# Redesigning a minibinder against a Gordonia DA1-like protein

The binder covers the exposed edge of a β-strand, together with neighbouring loops and helices, on a Protein DA1-like domain-containing protein from Gordonia. Its first strand pairs with that edge through backbone hydrogen bonds. All structures and changes in binding described here come from computer prediction, not from laboratory measurement.

Target sequence: MHEFNFHYCPRCADERVSAKEAGRLGLKALRDLQRLGMEFSIQPSFRMSEGEDRSPERRHLVTGWCSHWTINGKVTRVEVVLRRGLPRVDAISTFVHELGHAYARGEGFNASDSLEEGFCNAISYFYLNRFVPGSERHRNVIVNRSDNYGAGFREAMTILRDEGMPALLCRLKEGKAQ

Starting binder: MKVTLTRHLKRLGRPPLSISVEVTKNEDETSIKIEAAVPPFSEKIKEDDGLFDEEFLREYKEEAEQMIKEALAIIEQ

Co-folded model of the target and the binder:
Amino acid sequence: MHEFNFHYCPRCADERVSAKEAGRLGLKALRDLQRLGMEFSIQPSFRMSEGEDRSPERRHLVTGWCSHWTINGKVTRVEVVLRRGLPRVDAISTFVHELGHAYARGEGFNASDSLEEGFCNAISYFYLNRFVPGSERHRNVIVNRSDNYGAGFREAMTILRDEGMPALLCRLKEGKAQ
Amino acid sequence: MKVTLTRHLKRLGRPPLSISVEVTKNEDETSIKIEAAVPPFSEKIKEDDGLFDEEFLREYKEEAEQMIKEALAIIEQ
Repeated sequence: MHEFNFHYCPRCADERVSAKEAGRLGLKALRDLQRLGMEFSIQPSFRMSEGEDRSPERRHLVTGWCSHWTINGKVTRVEVVLRRGLPRVDAISTFVHELGHAYARGEGFNASDSLEEGFCNAISYFYLNRFVPGSERHRNVIVNRSDNYGAGFREAMTILRDEGMPALLCRLKEGKAQ
Repeated sequence: MKVTLTRHLKRLGRPPLSISVEVTKNEDETSIKIEAAVPPFSEKIKEDDGLFDEEFLREYKEEAEQMIKEALAIIEQ
């Protein structure tokens, strides 16, 4: 059962993926991003969250997260976790978004919260647009975000569109001590 | 030895949330620091800030406790 009707239309609810299929989609997304120039210095691990919570009164719904560990200030491990039972396009969108955070930690991004979150939304938007037919609703949600993170998305997309991925990545690493 | 574990949670219809646990171990002491942030992430959340209701604090306290256990497991190796 979906926890929020307004987030899952009946057609989207019918497209929920198994843990095995979500894993396959996630690994494909990782490979595709690598081929597009996102070389991961720290290879992220992947898992599905423990079974779906049966608390329908939850006021917020976590679809996924990125964890990173440091030992004495050095990032040693990154992990992407997806919630079980997401519809296919939501699973892909969430996984690519969290891969953005995993990449940021492994590559030492030093960007504002707005721009880093914007980057994660930008690669998710780009990925959905290029590889995922029928993702228009999900892309529109990203584009139409009006808050500080929407501004970060528009900034990241402008750089990506006008200057390309290497320039965007360079901007995101800007500010590191030399 | 210092170990941190940070989770950046993507939430439907809500701003993202960052939870960070830092464990520092010396010969004589182990100290634990917990931080949570909501957008803008530069603002840190104090437990008694009043920005969170009781249900939110209960949910993320459990998450933080699990994160502490994971960080301690690493530092005890």

Each step makes one or two replacements in the best design so far and is compared with it.

## Step 1: P15->L

Binder loop residue P15 only grazes target R145. With leucine, the design ranks about the same, so proline stays. L15 rests against target Y149, but this contact appears to add little.

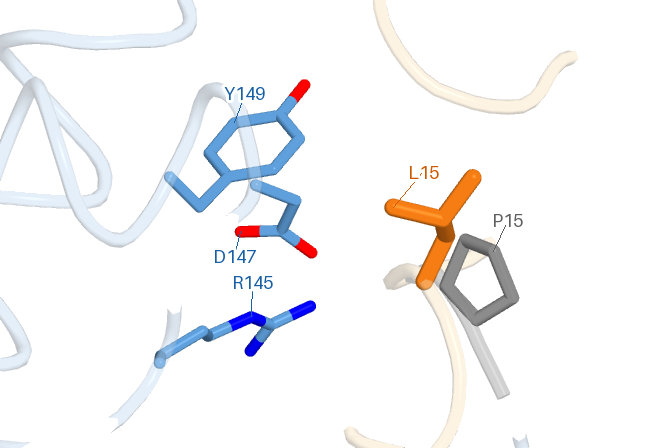
P15->L near target R145, D147 and Y149, with the old side chain gray, the new one orange and target residues blue. These views use one predicted model apiece and draw its polar contacts as dashes; the text goes by what most predictions agree on, which may be fewer bonds.

## Step 2: A64->I

A64, in the binder's helix, has no consistent contact with the target. The modelled interaction gets much stronger, and I64 is carried forward. Isoleucine makes no steady contact either, while binder R7 loses its hydrogen bond to target S67 and binder L12 leaves target T63. The contacts do not explain the gain; the larger hydrophobic side chain may fill out the binder's own core.

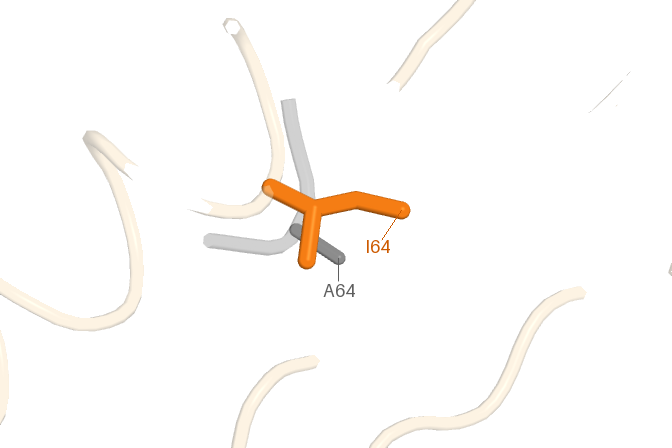
A64->I, with no target residue close enough to draw.

## Step 3: F41->Y

Binder loop residue F41 lies against target D113. Predicted binding is essentially unchanged, and phenylalanine remains. Tyrosine just brushes target Y149, while binder R14 gains contact with target H60. The added hydroxyl seems to offer no advantage.

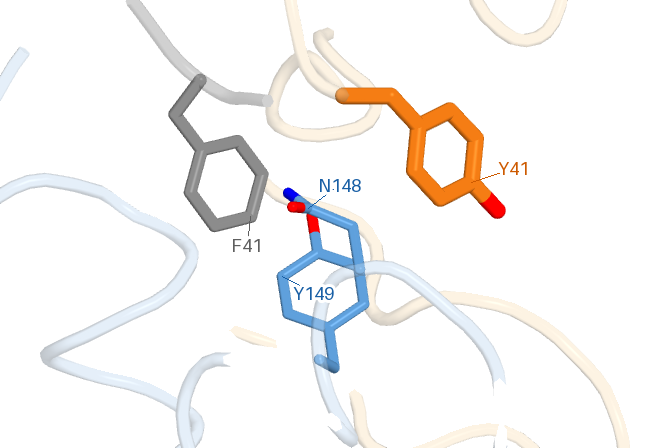
F41->Y near target N148 and Y149, with the old binder laid onto the new pose.

## Step 4: Y60->F

Y60, on the binder's helix, leans on target R58. The variant is predicted to bind more weakly and is dropped. F60 has no lasting target contact, although binder R7 regains its bond to target S67. Tyrosine's hydroxyl may help hold the ring beside this polar target loop.

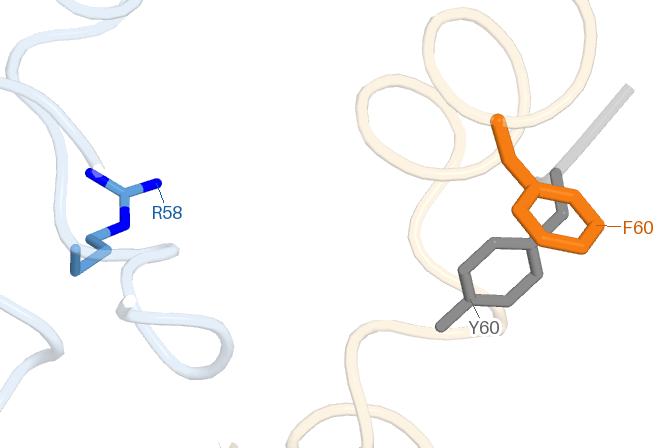
Y60->F beside target R58.

## Step 5: L12->P/E65->K

Binder loop residue L12 touches target F6 and L61 and shares a backbone hydrogen bond with the latter; binder helix residue E65 has no steady target partner. The pair ranks far lower and is discarded.

P12 meets target T63 instead, and K65 stays out of contact. Binder E59 shifts from target R58 to H60, which also bonds to binder R14. Proline restricts the backbone and lacks an amide hydrogen, which could explain the lost pairing, but neither replacement is tested alone.

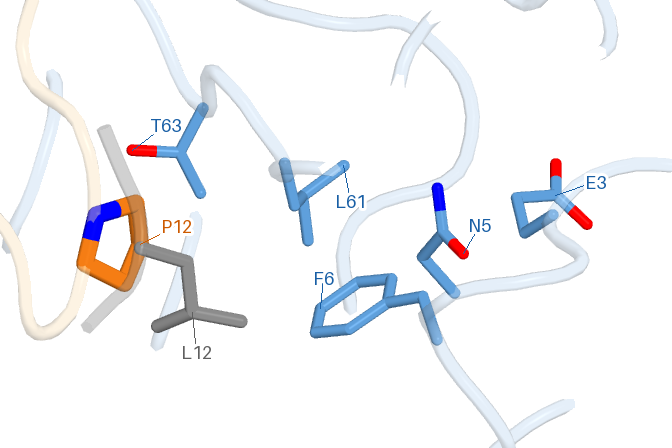
L12->P among target F6, L61 and T63.

## Step 6: R11->N

R11, at the end of the binder's first strand, makes only glancing contact with target L61 and V62. By the model, the asparagine variant is far less likely to bind, so arginine stays. The variant cannot be placed reliably on the target. Such light contacts do not explain the loss; asparagine's poor fit to β-strands might.

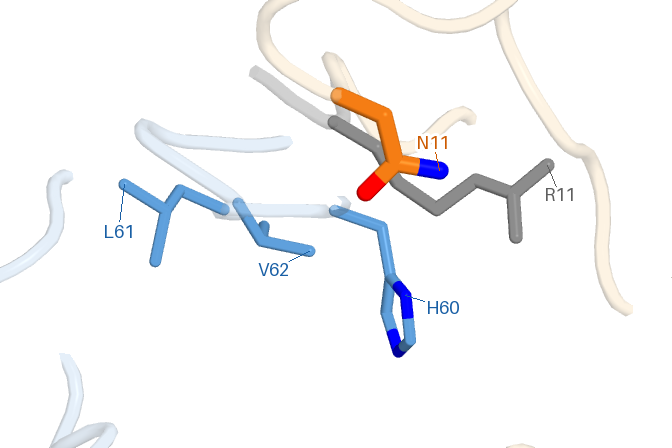
R11->N near target H60, L61 and V62.

## Step 7: L12->S

Binder L12 again starts against target F6 and L61, its backbone paired with L61. The modelled interaction gets weaker, and leucine is retained. The binder adopts a different pose, with S12 hydrogen-bonding to target H97, H101 and E117. These polar bonds apparently do not make up for leucine's hydrophobic contacts and backbone pairing.

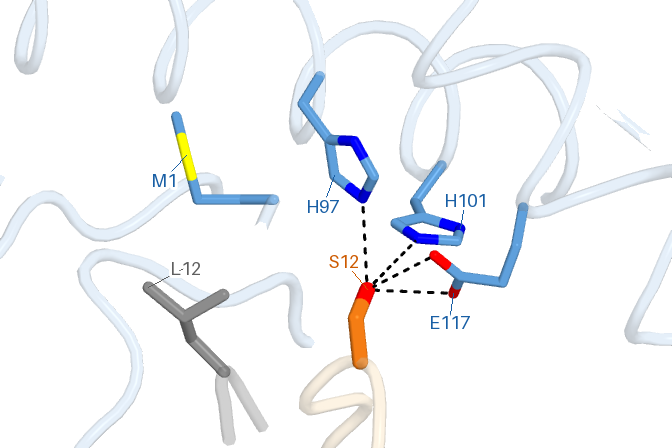
L12->S near target H97, H101 and E117, with the old binder laid onto the new pose.

## Step 8: K10->L

K10, in the binder's first strand, pairs with the backbone of target T63 and G64 and rests on target H97. The leucine variant is predicted to bind more tightly and becomes the best design so far.

L10 keeps those contacts and adds target T94, while binder R11 and R14 engage target H60. Leucine probably fits against the target helix without the cost of partly burying a charge.

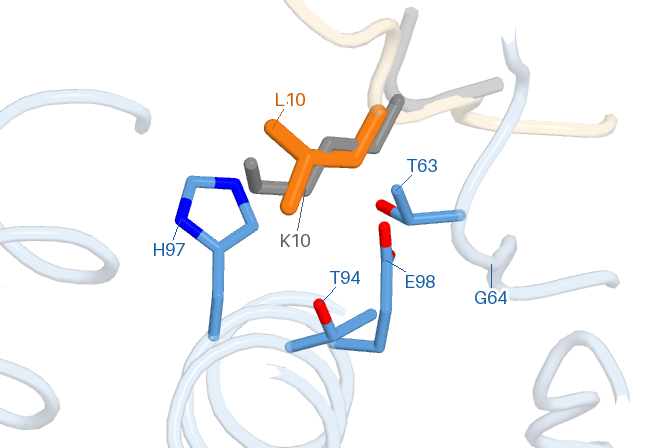
K10->L among target T63, G64, T94, H97 and E98.

## Step 9: P15->L/Y60->H

Binder P15 now touches target Y149, while binder Y60 contacts target R58 and hydrogen-bonds to target H60. This variant is expected to be a much weaker binder and is set aside.

L15 still meets target Y149, but the new histidine has no steady target contact. Binder E59 and E63 lose their bonds to target R58, and binder T4 loses one to target T70. Since P15->L was neutral earlier, losing tyrosine is the likelier cause, though the design has changed since then.

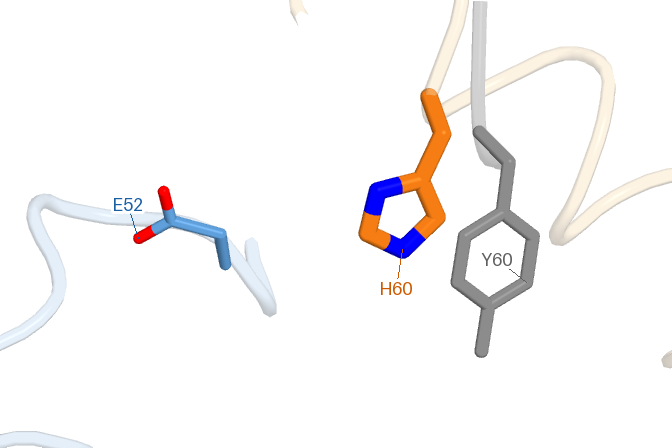
Y60->H near target E52, with the old binder laid onto the new pose.

## Step 10: P40->G/D53->S

Both positions lie in binder loops: P40 sits against target N148 and Y149, and D53 has no regular target partner. The design ranks higher, and both replacements are carried forward.

The G40 backbone hydrogen-bonds to target D113 and N148, while S53 remains out of contact. Binder H8 gains bonds to target H101 and E117, although binder R11, P16 and R58 lose contacts. Glycine's flexibility may let the loop settle onto the target, but the credit cannot be divided between the replacements.

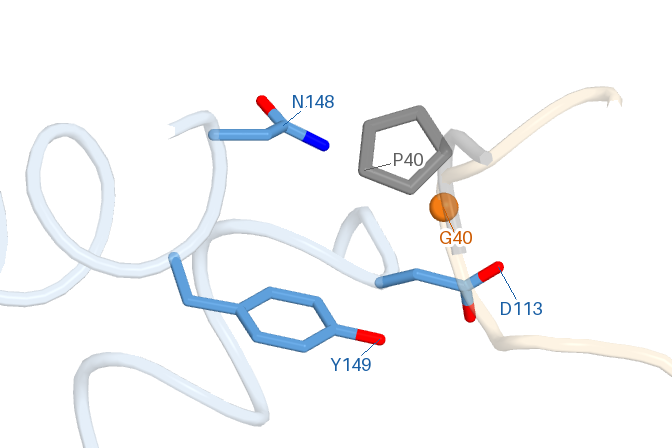
P40->G beside target D113, N148 and Y149.

## Step 11: P39->I

Binder loop residue P39 touches target D113, and its backbone bonds to target Y149. The ranking hardly moves, so proline stays. I39 spreads across target D113, E117 and Y149, but binder H8 loses its newly gained bonds. Gains and losses across the interface may cancel.

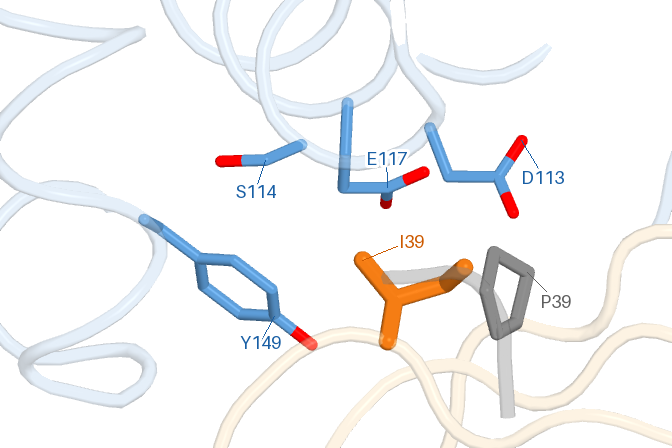
P39->I among target D113, S114, E117 and Y149.

## Step 12: R7->L/H8->S

In the binder's first strand, R7 lies against target W65 and bonds to target S67, close to the like charge of target R47. Binder H8 pairs with the backbone of target C66 and bonds to target E98, H101 and E117. The modelled interaction gets far weaker, and neither replacement is kept.

No dependable binding arrangement emerges. Removing these polar side chains probably outweighs any relief from charge repulsion, though their separate roles are unresolved.

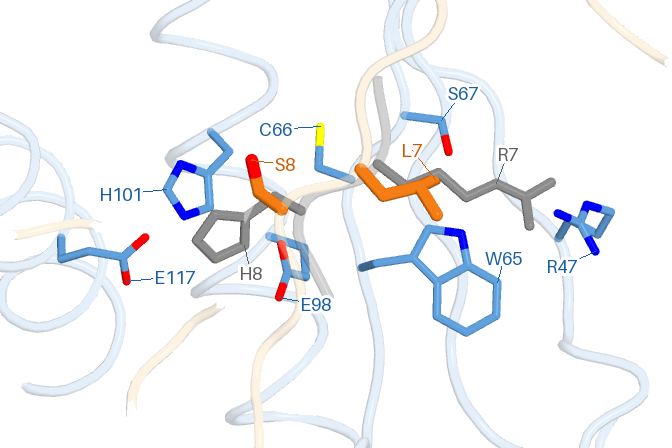
R7->L/H8->S near target R47, W65, S67, E98, H101 and E117.

## Step 13: T4->H

Binder strand residue T4 pairs with the backbone of target T70. Histidine ranks lower and is not adopted. The backbone bond survives, so the contacts give no explanation. Threonine's β-branched side chain may support the strand better.

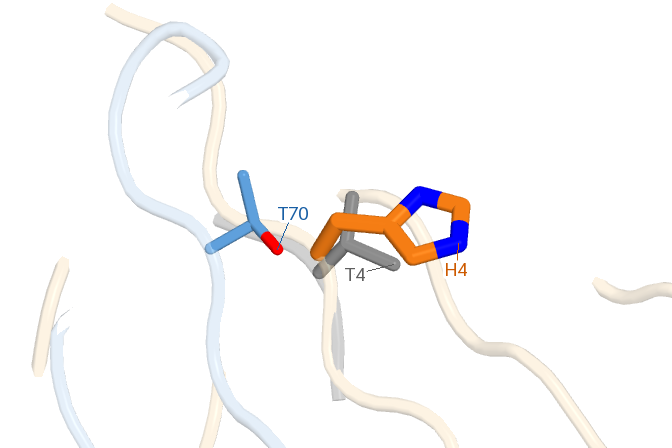
T4->H opposite target T70.

## Step 14: L10->D

Binder L10 nestles against target T94, H97 and E98 while pairing with target T63 and G64. With aspartate, the design is predicted to bind far more weakly, so leucine stays. The binder's placement becomes uncertain. A short, negative side chain likely gives up hydrophobic contact and repels target E98.

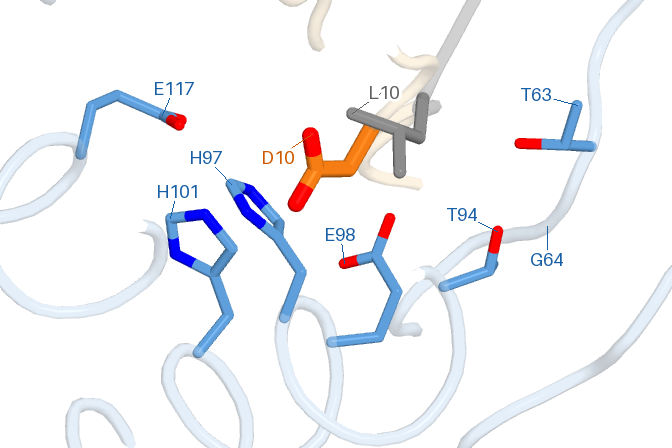
L10->D near target T94, H97 and E98, with the variant laid onto the earlier design's pose.

## Step 15: R14->K

Binder loop residue R14 lies along target H60 and hydrogen-bonds to it. By the model, lysine leaves the design about as likely to bind, and arginine remains. K14 merely skims target L61, suggesting that the lost bond is dispensable.

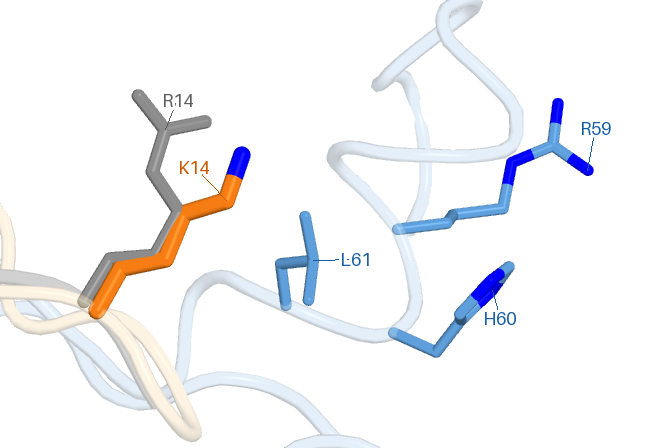
R14->K near target R59, H60 and L61.

## Step 16: R14->H

The same binder arginine, bonded to target H60, becomes histidine. The modelled interaction holds about level, and the best design so far is unchanged. H14 preserves the bond, and binder R11, R58 and E59 gain contacts along that target loop. Extra contacts here seem to count for little.

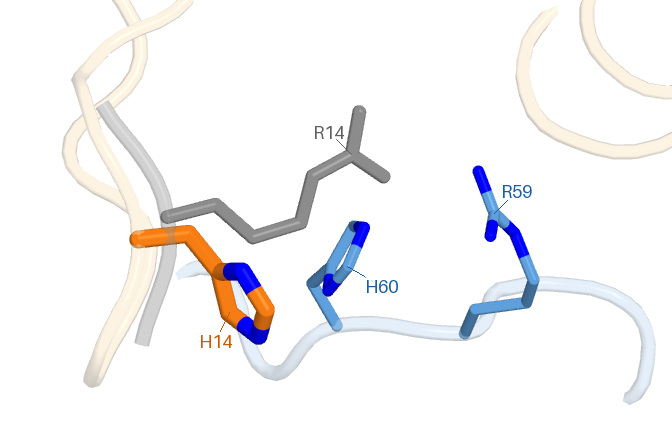
R14->H beside target R59 and H60.

## Step 17: H8->R/Y60->S

Binder H8 bonds to target C66, E98, H101 and E117, whereas binder Y60 by now has no steady target contact. The variant is expected to be a weaker binder and is dropped.

R8 keeps the bonds to target C66 and H101 and forms salt bridges with target E116 and E117; S60 grazes target R58. Binder R7 loses target S67, and binder F41 loses target D147. Arginine's bulk may unsettle its neighbours, or tyrosine may support the binder's fold; this pair cannot distinguish the two.

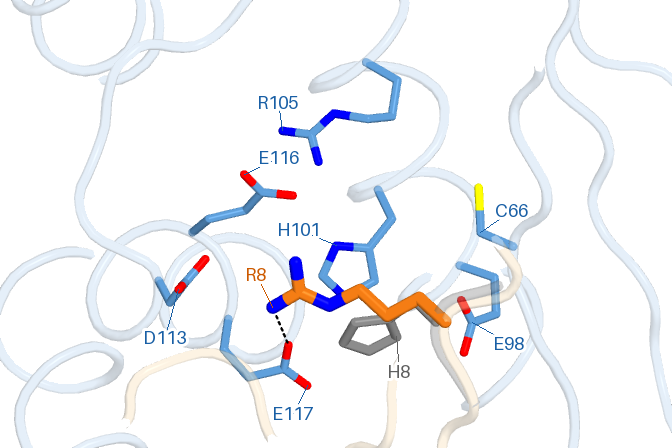
H8->R among target C66, E98, H101, E116 and E117.

## The resulting design: K10->L/P40->G/D53->S/A64->I

The best design overall comes from step 10. It ranks far higher than the starting binder, and its interface is predicted with confidence.

Final binder: MKVTLTRHLLRLGRPPLSISVEVTKNEDETSIKIEAAVPGFSEKIKEDDGLFSEEFLREYKEEIEQMIKEALAIIEQ

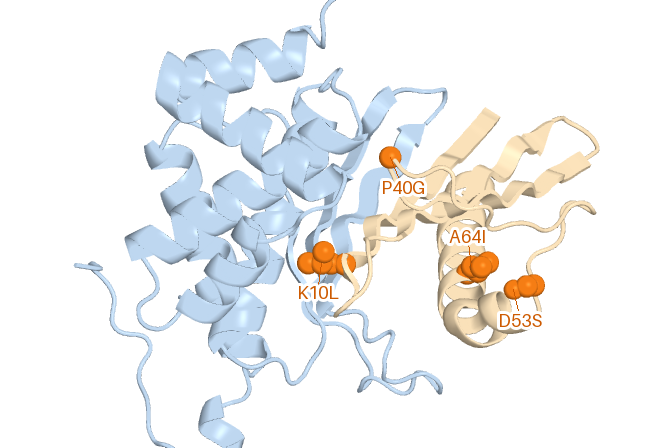
The final complex, with the target pale blue, the binder pale orange and side chains that differ from the start as orange spheres.

## What this target wants from a binder

The predictions favor backbone pairing from binder K2 to L12, running along target N72 back to L61. Hydrophobic side chains suit binder L5 against target W69, binder L9 against target V62 and W65, binder L10 against target T94 and H97, and binder L12 against target L61. Polar side chains suit binder R7, facing target S67, and binder H8, facing target E98, H101 and E117.

Beyond the strand, the favored design offers backbone hydrogen bonds from binder positions 39 and 40 to target D113, N148 and Y149, with G40 introduced alongside S53. In the binder's helix, the predictions favor isoleucine at 64 and tyrosine at 60, although neither ends up in steady contact with the target. Binder positions 14, 15, 39 and 41 tolerate the single replacements tried.

The predictions argue against charge at binder position 10, especially aspartate, and against giving up binder T4, R11, L12 or the R7/H8 pair. Added contacts alone, even salt bridges, do not reliably raise a design's rank.